# Side-chain replacements in a minibinder against a DUF2188 domain-containing protein

The target was a DUF2188 domain-containing protein.

Target sequence: MANGKSWLKALLEIIKVIFESSRSNTTPSTWHQHVVPYEGDWAVRREGNKRITSKHRKQSTAIIKAKRLAKKHKADVIIHREDGTIRERIACD

Starting minibinder: DEEFLDLIAEVLKEFFDDKVIKKVKKAGEGISLKLKRGDRTYTAFFSFDKKKNSRILDIYRDDIFILRITFKKDKNGNLYFYVKIYAYLLQ

Here is the predicted structure of the unmutated complex.
Amino acid sequence: MANGKSWLKALLEIIKVIFESSRSNTTPSTWHQHVVPYEGDWAVRREGNKRITSKHRKQSTAIIKAKRLAKKHKADVIIHREDGTIRERIACD
Amino acid sequence: DEEFLDLIAEVLKEFFDDKVIKKVKKAGEGISLKLKRGDRTYTAFFSFDKKKNSRILDIYRDDIFILRITFKKDKNGNLYFYVKIYAYLLQ
Repeated sequence: MANGKSWLKALLEIIKVIFESSRSNTTPSTWHQHVVPYEGDWAVRREGNKRITSKHRKQSTAIIKAKRLAKKHKADVIIHREDGTIRERIACD
Repeated sequence: DEEFLDLIAEVLKEFFDDKVIKKVKKAGEGISLKLKRGDRTYTAFFSFDKKKNSRILDIYRDDIFILRITFKKDKNGNLYFYVKIYAYLLQ
């Protein structure tokens, strides 16, 4: 407990360096699928895309679609809540 | 970035409580911490993998997954971690 802060400081420095190195040149090349709130419904969107892949009235249907797409590339599904925060991340390998 | 890092530090202090991991009902569920700064959104997602007995911190910027930190204990109970980053973040 008492020495947890020294490794924590080291970890936070690592995170900071990674943020600084990725700031200007991030180009996503990933097949992770996000399930996000969209116009009162739910959308499946590939991470990094501006356009959605598909729109669904139910989150459950969107999740099924996202899993199918992510599985093709052993990617993950990232499920968001209605407020946009992340609820769950599922590996689809 | 300093504010986001401070928020991460606060959650981590509680994240390693074994009582918290016992309450997780489903693999992949977890605690989400979100900060909007200017036109960027940062997310730290803390989750548990009970099968591998590991705690996971995933970090996103503008909904782009940036890095994963996995926390484990060795056979003596000592905490260690390793970081996985994608090569495109380093270029």

All structures and binding effects described here were computed rather than measured.

## The binder's sheet and adjoining loops

The first candidate, I59R/L79F, was predicted to underperform the starting template by a wide margin. Binder strand residues I59 and L79 had rested against the target's helix, the former on I15 and F19, the latter on W7. The candidate could not be placed reliably, although a charge would plausibly suit this nonpolar surface poorly.

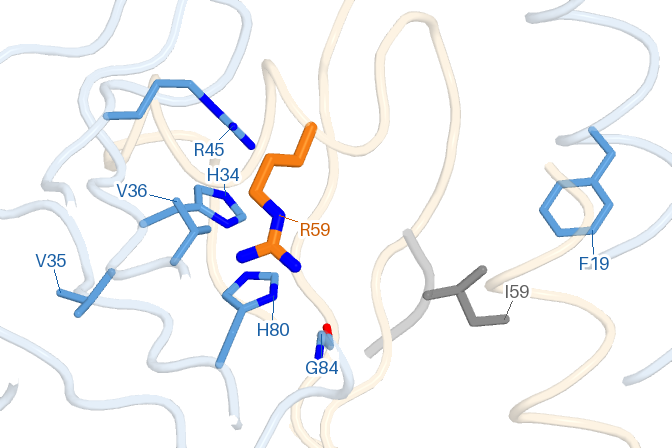
I59R overlaid on the template's pose near target F19, H34 and R45, with the old side chain gray, the new one orange and target residues blue. Dashes in these pictures mark polar contacts in a single prediction; only those that persist from model to model count as bonds in the text.

Introducing D1F/Y60F brought a decline in predicted binding. The binder's first residue lost its marginal contact with target F19, and the binder shifted. On the third strand, F60 still lay against target I78 and I86 and added H34, but lacked the hydroxyl to hydrogen-bond with R89, a possible source of the decline.

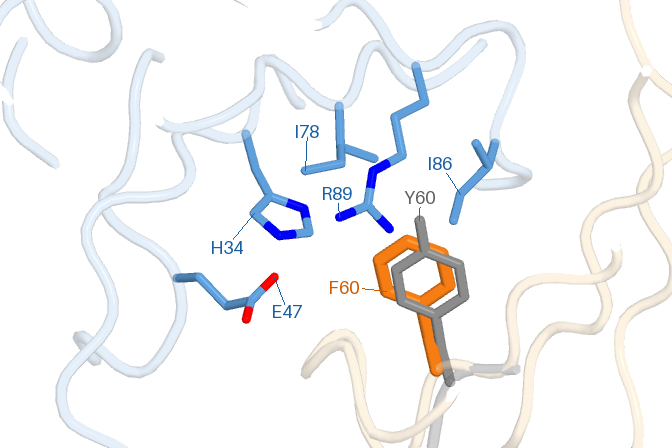
Y60F beside target H34, I78, I86 and R89.

F45W/D63R looked like a long step backward in the predictions. Binder strand residue F45 had covered target I86 through R89, while loop residue D63 had formed a salt bridge with target R45. No dependable complex emerged, leaving crowding by tryptophan and repulsion between arginines as conjectures.

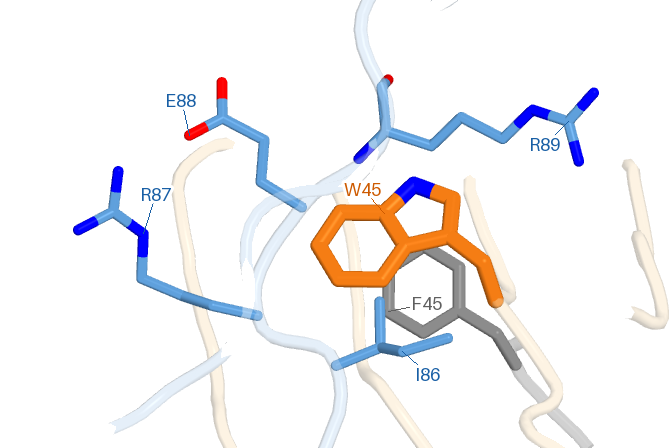
F45W overlaid on the template's pose beside target I86, R87, E88 and R89.

With D1L/I64L/L79A present, the binder's modelled hold loosened greatly. Its L1 made no lasting contact, and L64 kept the isoleucine's contacts with target P28 and E47. A79 only grazed target A2 and W7, so lost cover of the tryptophan may have contributed, although the whole binder also moved.

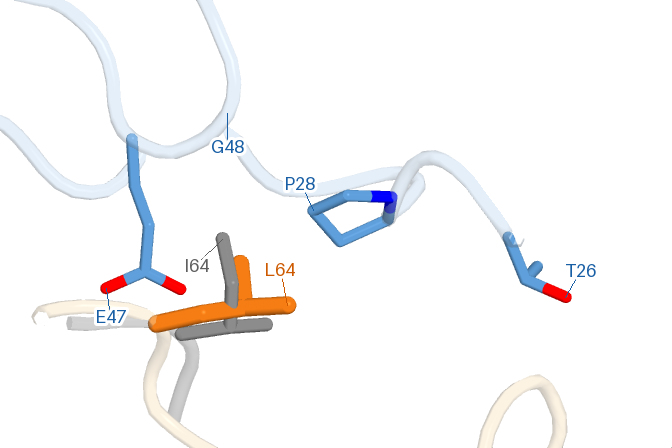
I64L near target P28 and E47.

Against the template, D1E/F65V likely lost on binding. Binder E1 found no stable partner, and the complex shifted. On the fourth strand, V65 preserved a backbone hydrogen bond to target E47 but gave up the ring's contacts with H32 and R89, suggesting that side-chain reach mattered here.

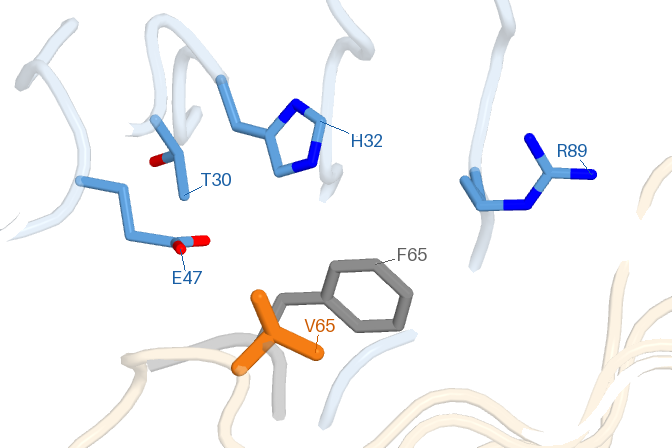
F65V near target H32, E47 and R89.

Under Y60L/D63N/I69T, computed affinity moved downward. In a repositioned binder, L60 retained target I86 but lost I78 and R89, while N63 exchanged its bonds to target H34 and R45 for contact with H80. Strand residue T69 kept target L11 but not I15. These losses could not be weighed separately.

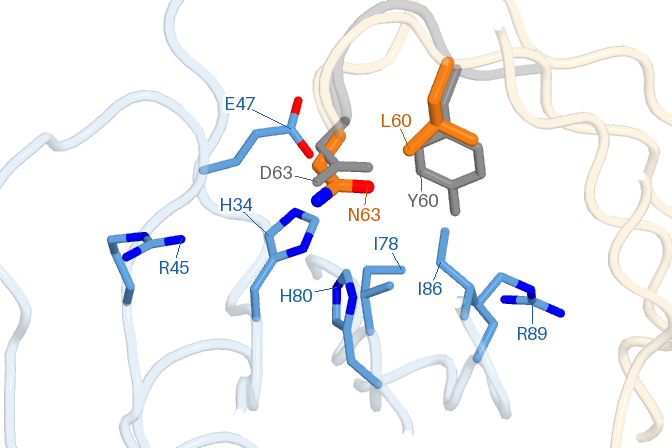
D63N and Y60L among target H34, R45, H80, I86 and R89.

The L5N/F45Y/F81E candidate roughly paralleled the template in predicted binding and was not adopted. Binder helix residue 5 released target L12, I15 and K16, strand residue 81 moved from target L11 and I14 to W7, and Y45 preserved the phenylalanine's contacts. New contacts with target H34, D83 and T85 in the shifted complex may have offset the losses.

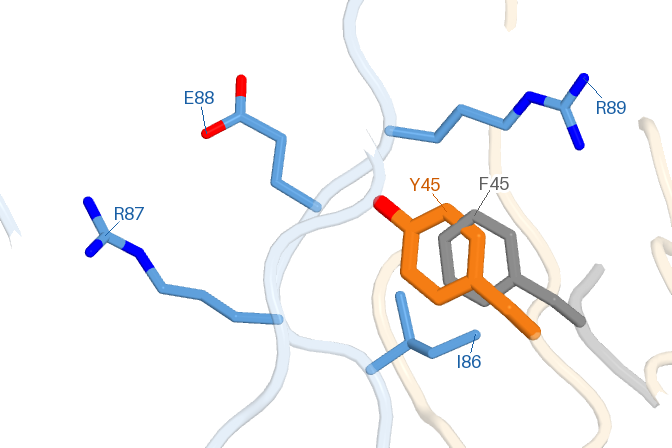
F45Y against target I86, R87, E88 and R89.

L5A/D63E/I64D produced a steep decline in modelled binding. The binder moved, its A5 lost hold of the target's helix, and E63 kept the aspartate's bonds. D64 left target P28 and gained bonds to R45 and the G48 backbone, but lay near E47, where like charges may have repelled.

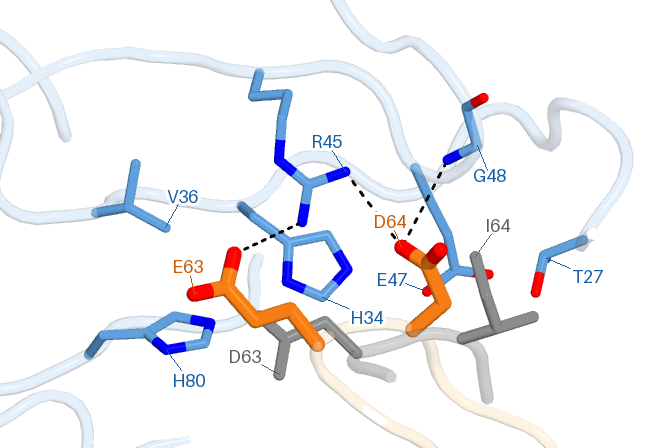
I64D and D63E near target H34, R45, E47 and G48.

## The binder's tail and helix

D58Q/R68D/L89Q appeared to be a major setback for predicted binding. The replacements removed binder D58's salt bridge with target R89, reversed a positive charge near that arginine, and altered a tail residue that had touched target S22. Without a trustworthy complex, the cause remained unresolved.

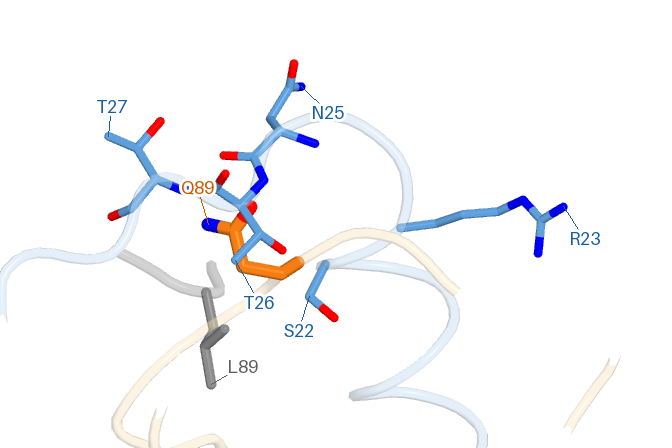
L89Q overlaid on the template's pose near target S22, R23 and N25.

With Y88W/L89P, the binder's predicted hold tightened, and this candidate became the template. Binder residue 88 moved from target P28 to I18, S21 and R23, and residue 89 from S22 to I18 and F19. The indole and proline rings plausibly suited this hydrophobic end of the target's helix. The binder's own helix also shifted toward target W7 and L8, but similar movements had accompanied weaker candidates.

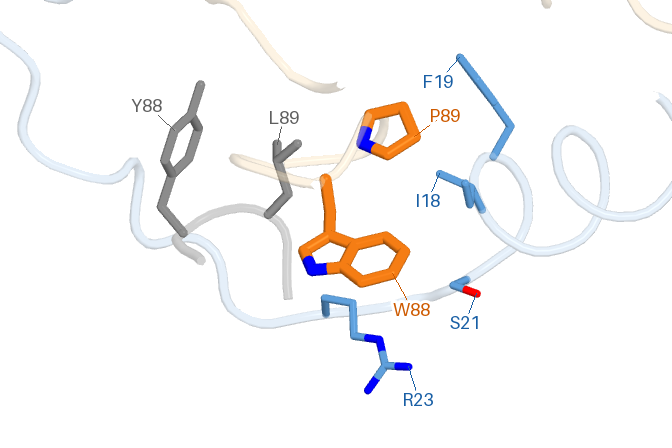
Y88W and L89P beside target I18, F19, S21 and R23, with the old binder overlaid on the new pose.

Against this new template, L7F/S32M likely lost heavily on binding. Binder helix residue L7 had touched target L8, and strand residue S32 had hydrogen-bonded to the backbone of target I86. Methionine cannot reproduce a hydroxyl's bond, but the candidate's placement was too uncertain to confirm that explanation.

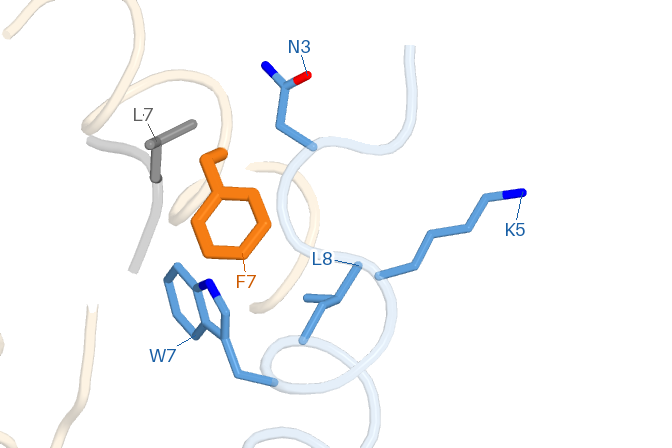
L7F near target W7 and L8.

Under F15L/I64H, computed affinity fell sharply. The binder's helical F15 had spanned target I15, K16, F19 and E20, whereas its I64 had only brushed T27, E47 and G48. Leucine may have covered the helix less well, though no credible arrangement was available to inspect.

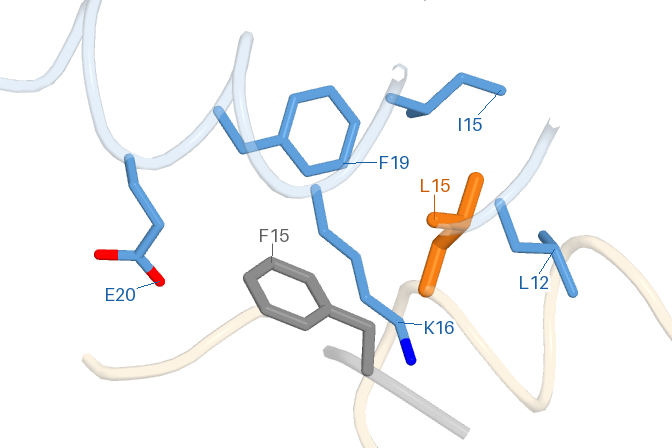
F15L beside target I15, K16, F19 and E20.

## Binder loops facing the target's sheet and loops

E29D/I64V was predicted to fall far short of the template. Binder loop residue E29 had formed salt bridges with target R81 and R87, while D29 scarcely reached R87. V64 settled against target E47. The shorter acid was a plausible cause, although every candidate altered at position 64 had also fared badly.

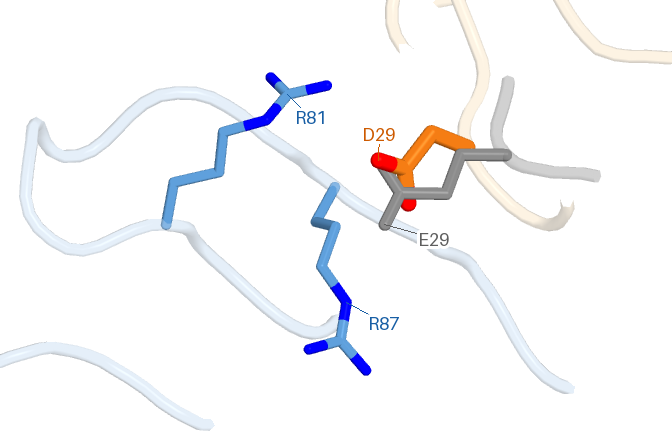
E29D near target R81 and R87.

Introducing D63L/A87Y/L90N improved predicted binding, and all three replacements entered the template. Binder L63 gave up the salt bridge but lay against target H34, V36 and R45, keeping its backbone bond to H34. In the tail, Y87 added target N25 to the alanine's P28 contact, and N90 turned a glancing contact into a hydrogen bond with the target's S21 backbone. Any of these could have supplied the gain.

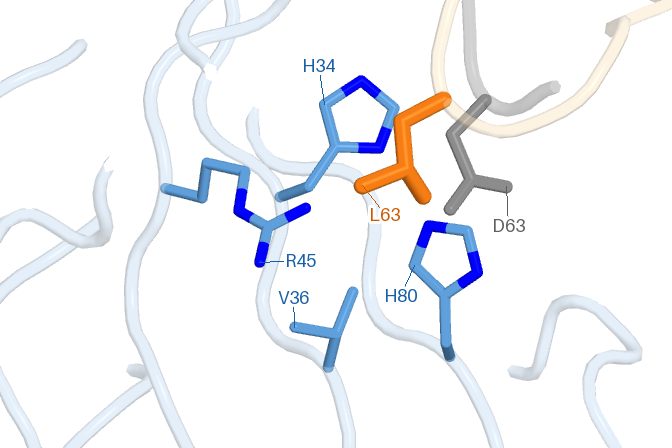
D63L among target H34, V36, R45 and H80.

Y42M/Y60I/Y87L looked like a severe regression in the predictions. It removed binder tyrosines that had contacted target F19 (from Y42), H34, I78, I86 and R89 (from Y60), and N25 and P28 (from Y87). The candidate had no well-defined placement, but the outcome agreed with the earlier declines when Y60 was replaced.

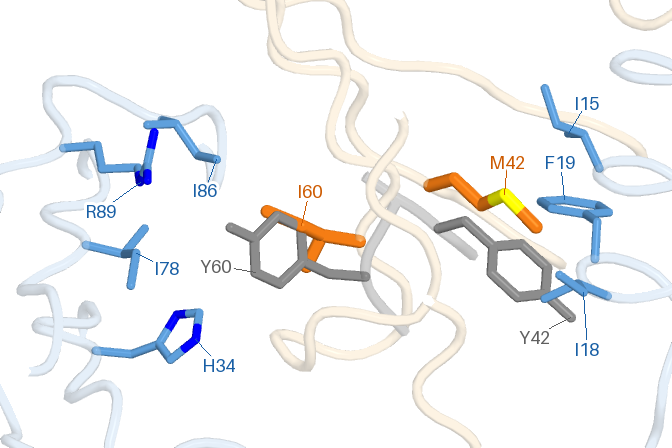
Y60I and Y42M near target F19, H34, I78, I86 and R89.

With F15Y/D62N/L63Y, the modelled hold tightened, and the template was updated. Binder Y15 retained the phenylalanine's contacts, and loop residue 62 had no consistent partner before or after. Y63 kept the backbone bond to target H34 and lay on V36 and H80, while binder T43 gained target T85. An aromatic ring may have suited the valine and histidine surface, though its effect was not isolated.

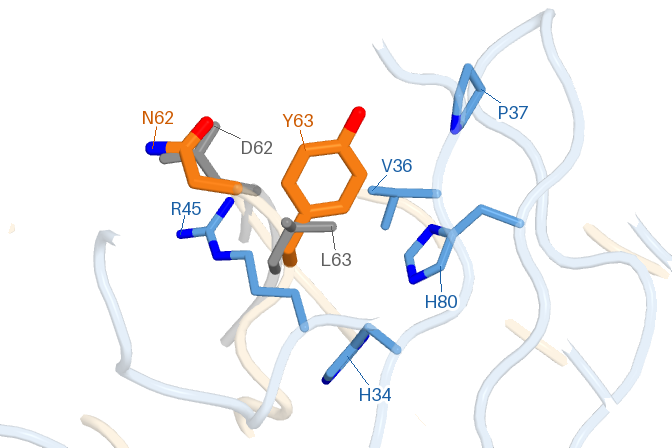
L63Y and D62N near target H34, V36 and H80.

Against that template, F45Y/Y63D/N78W likely lost by a large margin. Binder D63 recovered the salt bridge with target R45 but surrendered V36 and H80, Y45 lost target R87, and strand residue 78 remained without a regular partner. Since F45Y had earlier appeared in a neutral candidate, lost packing at position 63 was a reasonable suspect.

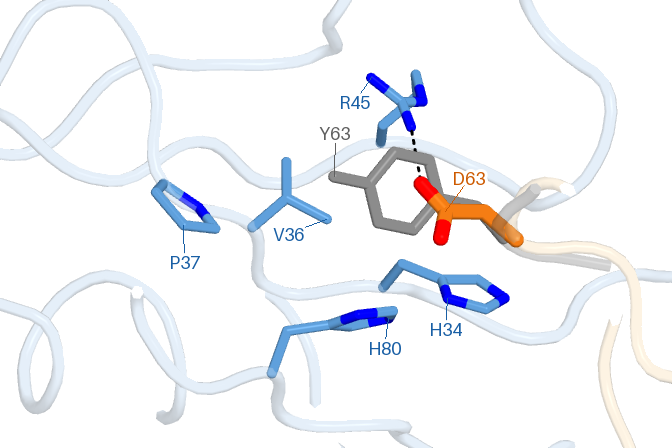
Y63D near target H34, V36, R45 and H80.

Under F81I/Y87L/P89Y, predicted affinity dropped steeply. Binder I81 touched target W7 instead of A10, L11 and I14, L87 lost P28 and only skimmed N25 and T26, and Y89 left I18 and F19 for R23 and S24. Because a neutral candidate had also lacked F81, the tail replacements may have mattered more.

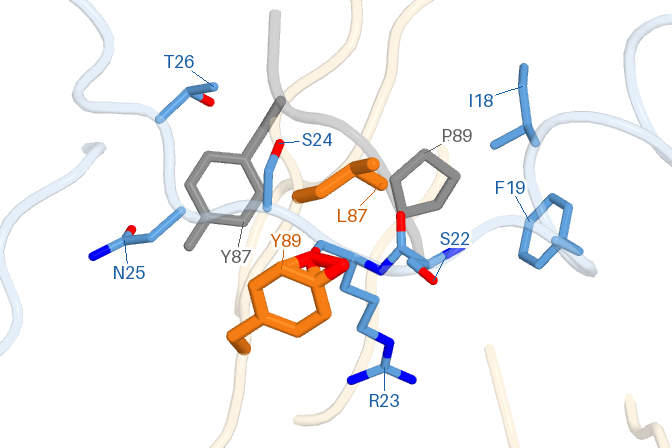
Y87L and P89Y near target I18, F19, R23, S24 and N25.

## The interface as a whole

The best design carried F15Y/D62N/D63Y/A87Y/Y88W/L89P/L90N. It was predicted to bind far better than the starting minibinder, with a confidently modelled interface.

Final sequence: DEEFLDLIAEVLKEYFDDKVIKKVKKAGEGISLKLKRGDRTYTAFFSFDKKKNSRILDIYRNYIFILRITFKKDKNGNLYFYVKIYYWPNQ

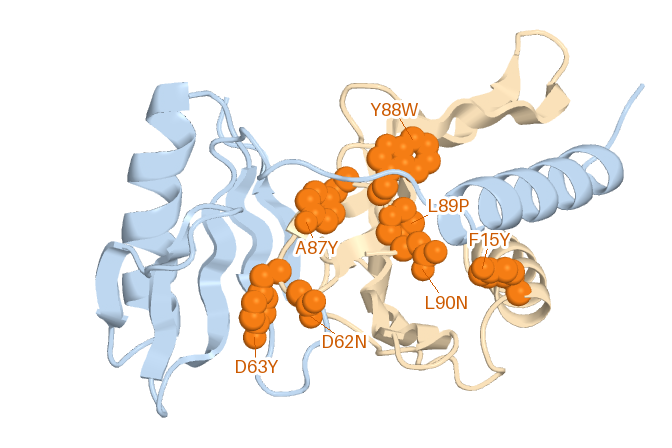
The final complex, with the target pale blue, the binder pale orange and side chains differing from the start shown as orange spheres.

Along the target's helix, from W7 to F19, the predictions favored broad hydrophobic cover: aliphatic residues at binder positions 7, 59, 69 and 79, aromatic rings at 15 and 42, and W88 with P89 around target I18. In the adjoining target loop, they favored binder Y87 against N25 and P28, and N90 bonded to the S21 backbone.

On the target's sheet and neighboring loops, they favored aromatic binder residues at 45, 60, 63 and 65, with Y60 hydrogen-bonded to target R89 and packing at 63 preferred to a salt bridge. The favored designs also retained binder S32 against the target's I86 backbone, D58 beside target R89, and the full reach of E29 toward target R81 and R87.

The predictions argued against replacing binder Y60 or I64, introducing charge at 59, shortening 29, 65 or 79, and exchanging the rings at 15 or 87 for leucine. Because every candidate combined replacements, these preferences remained inferences about individual positions.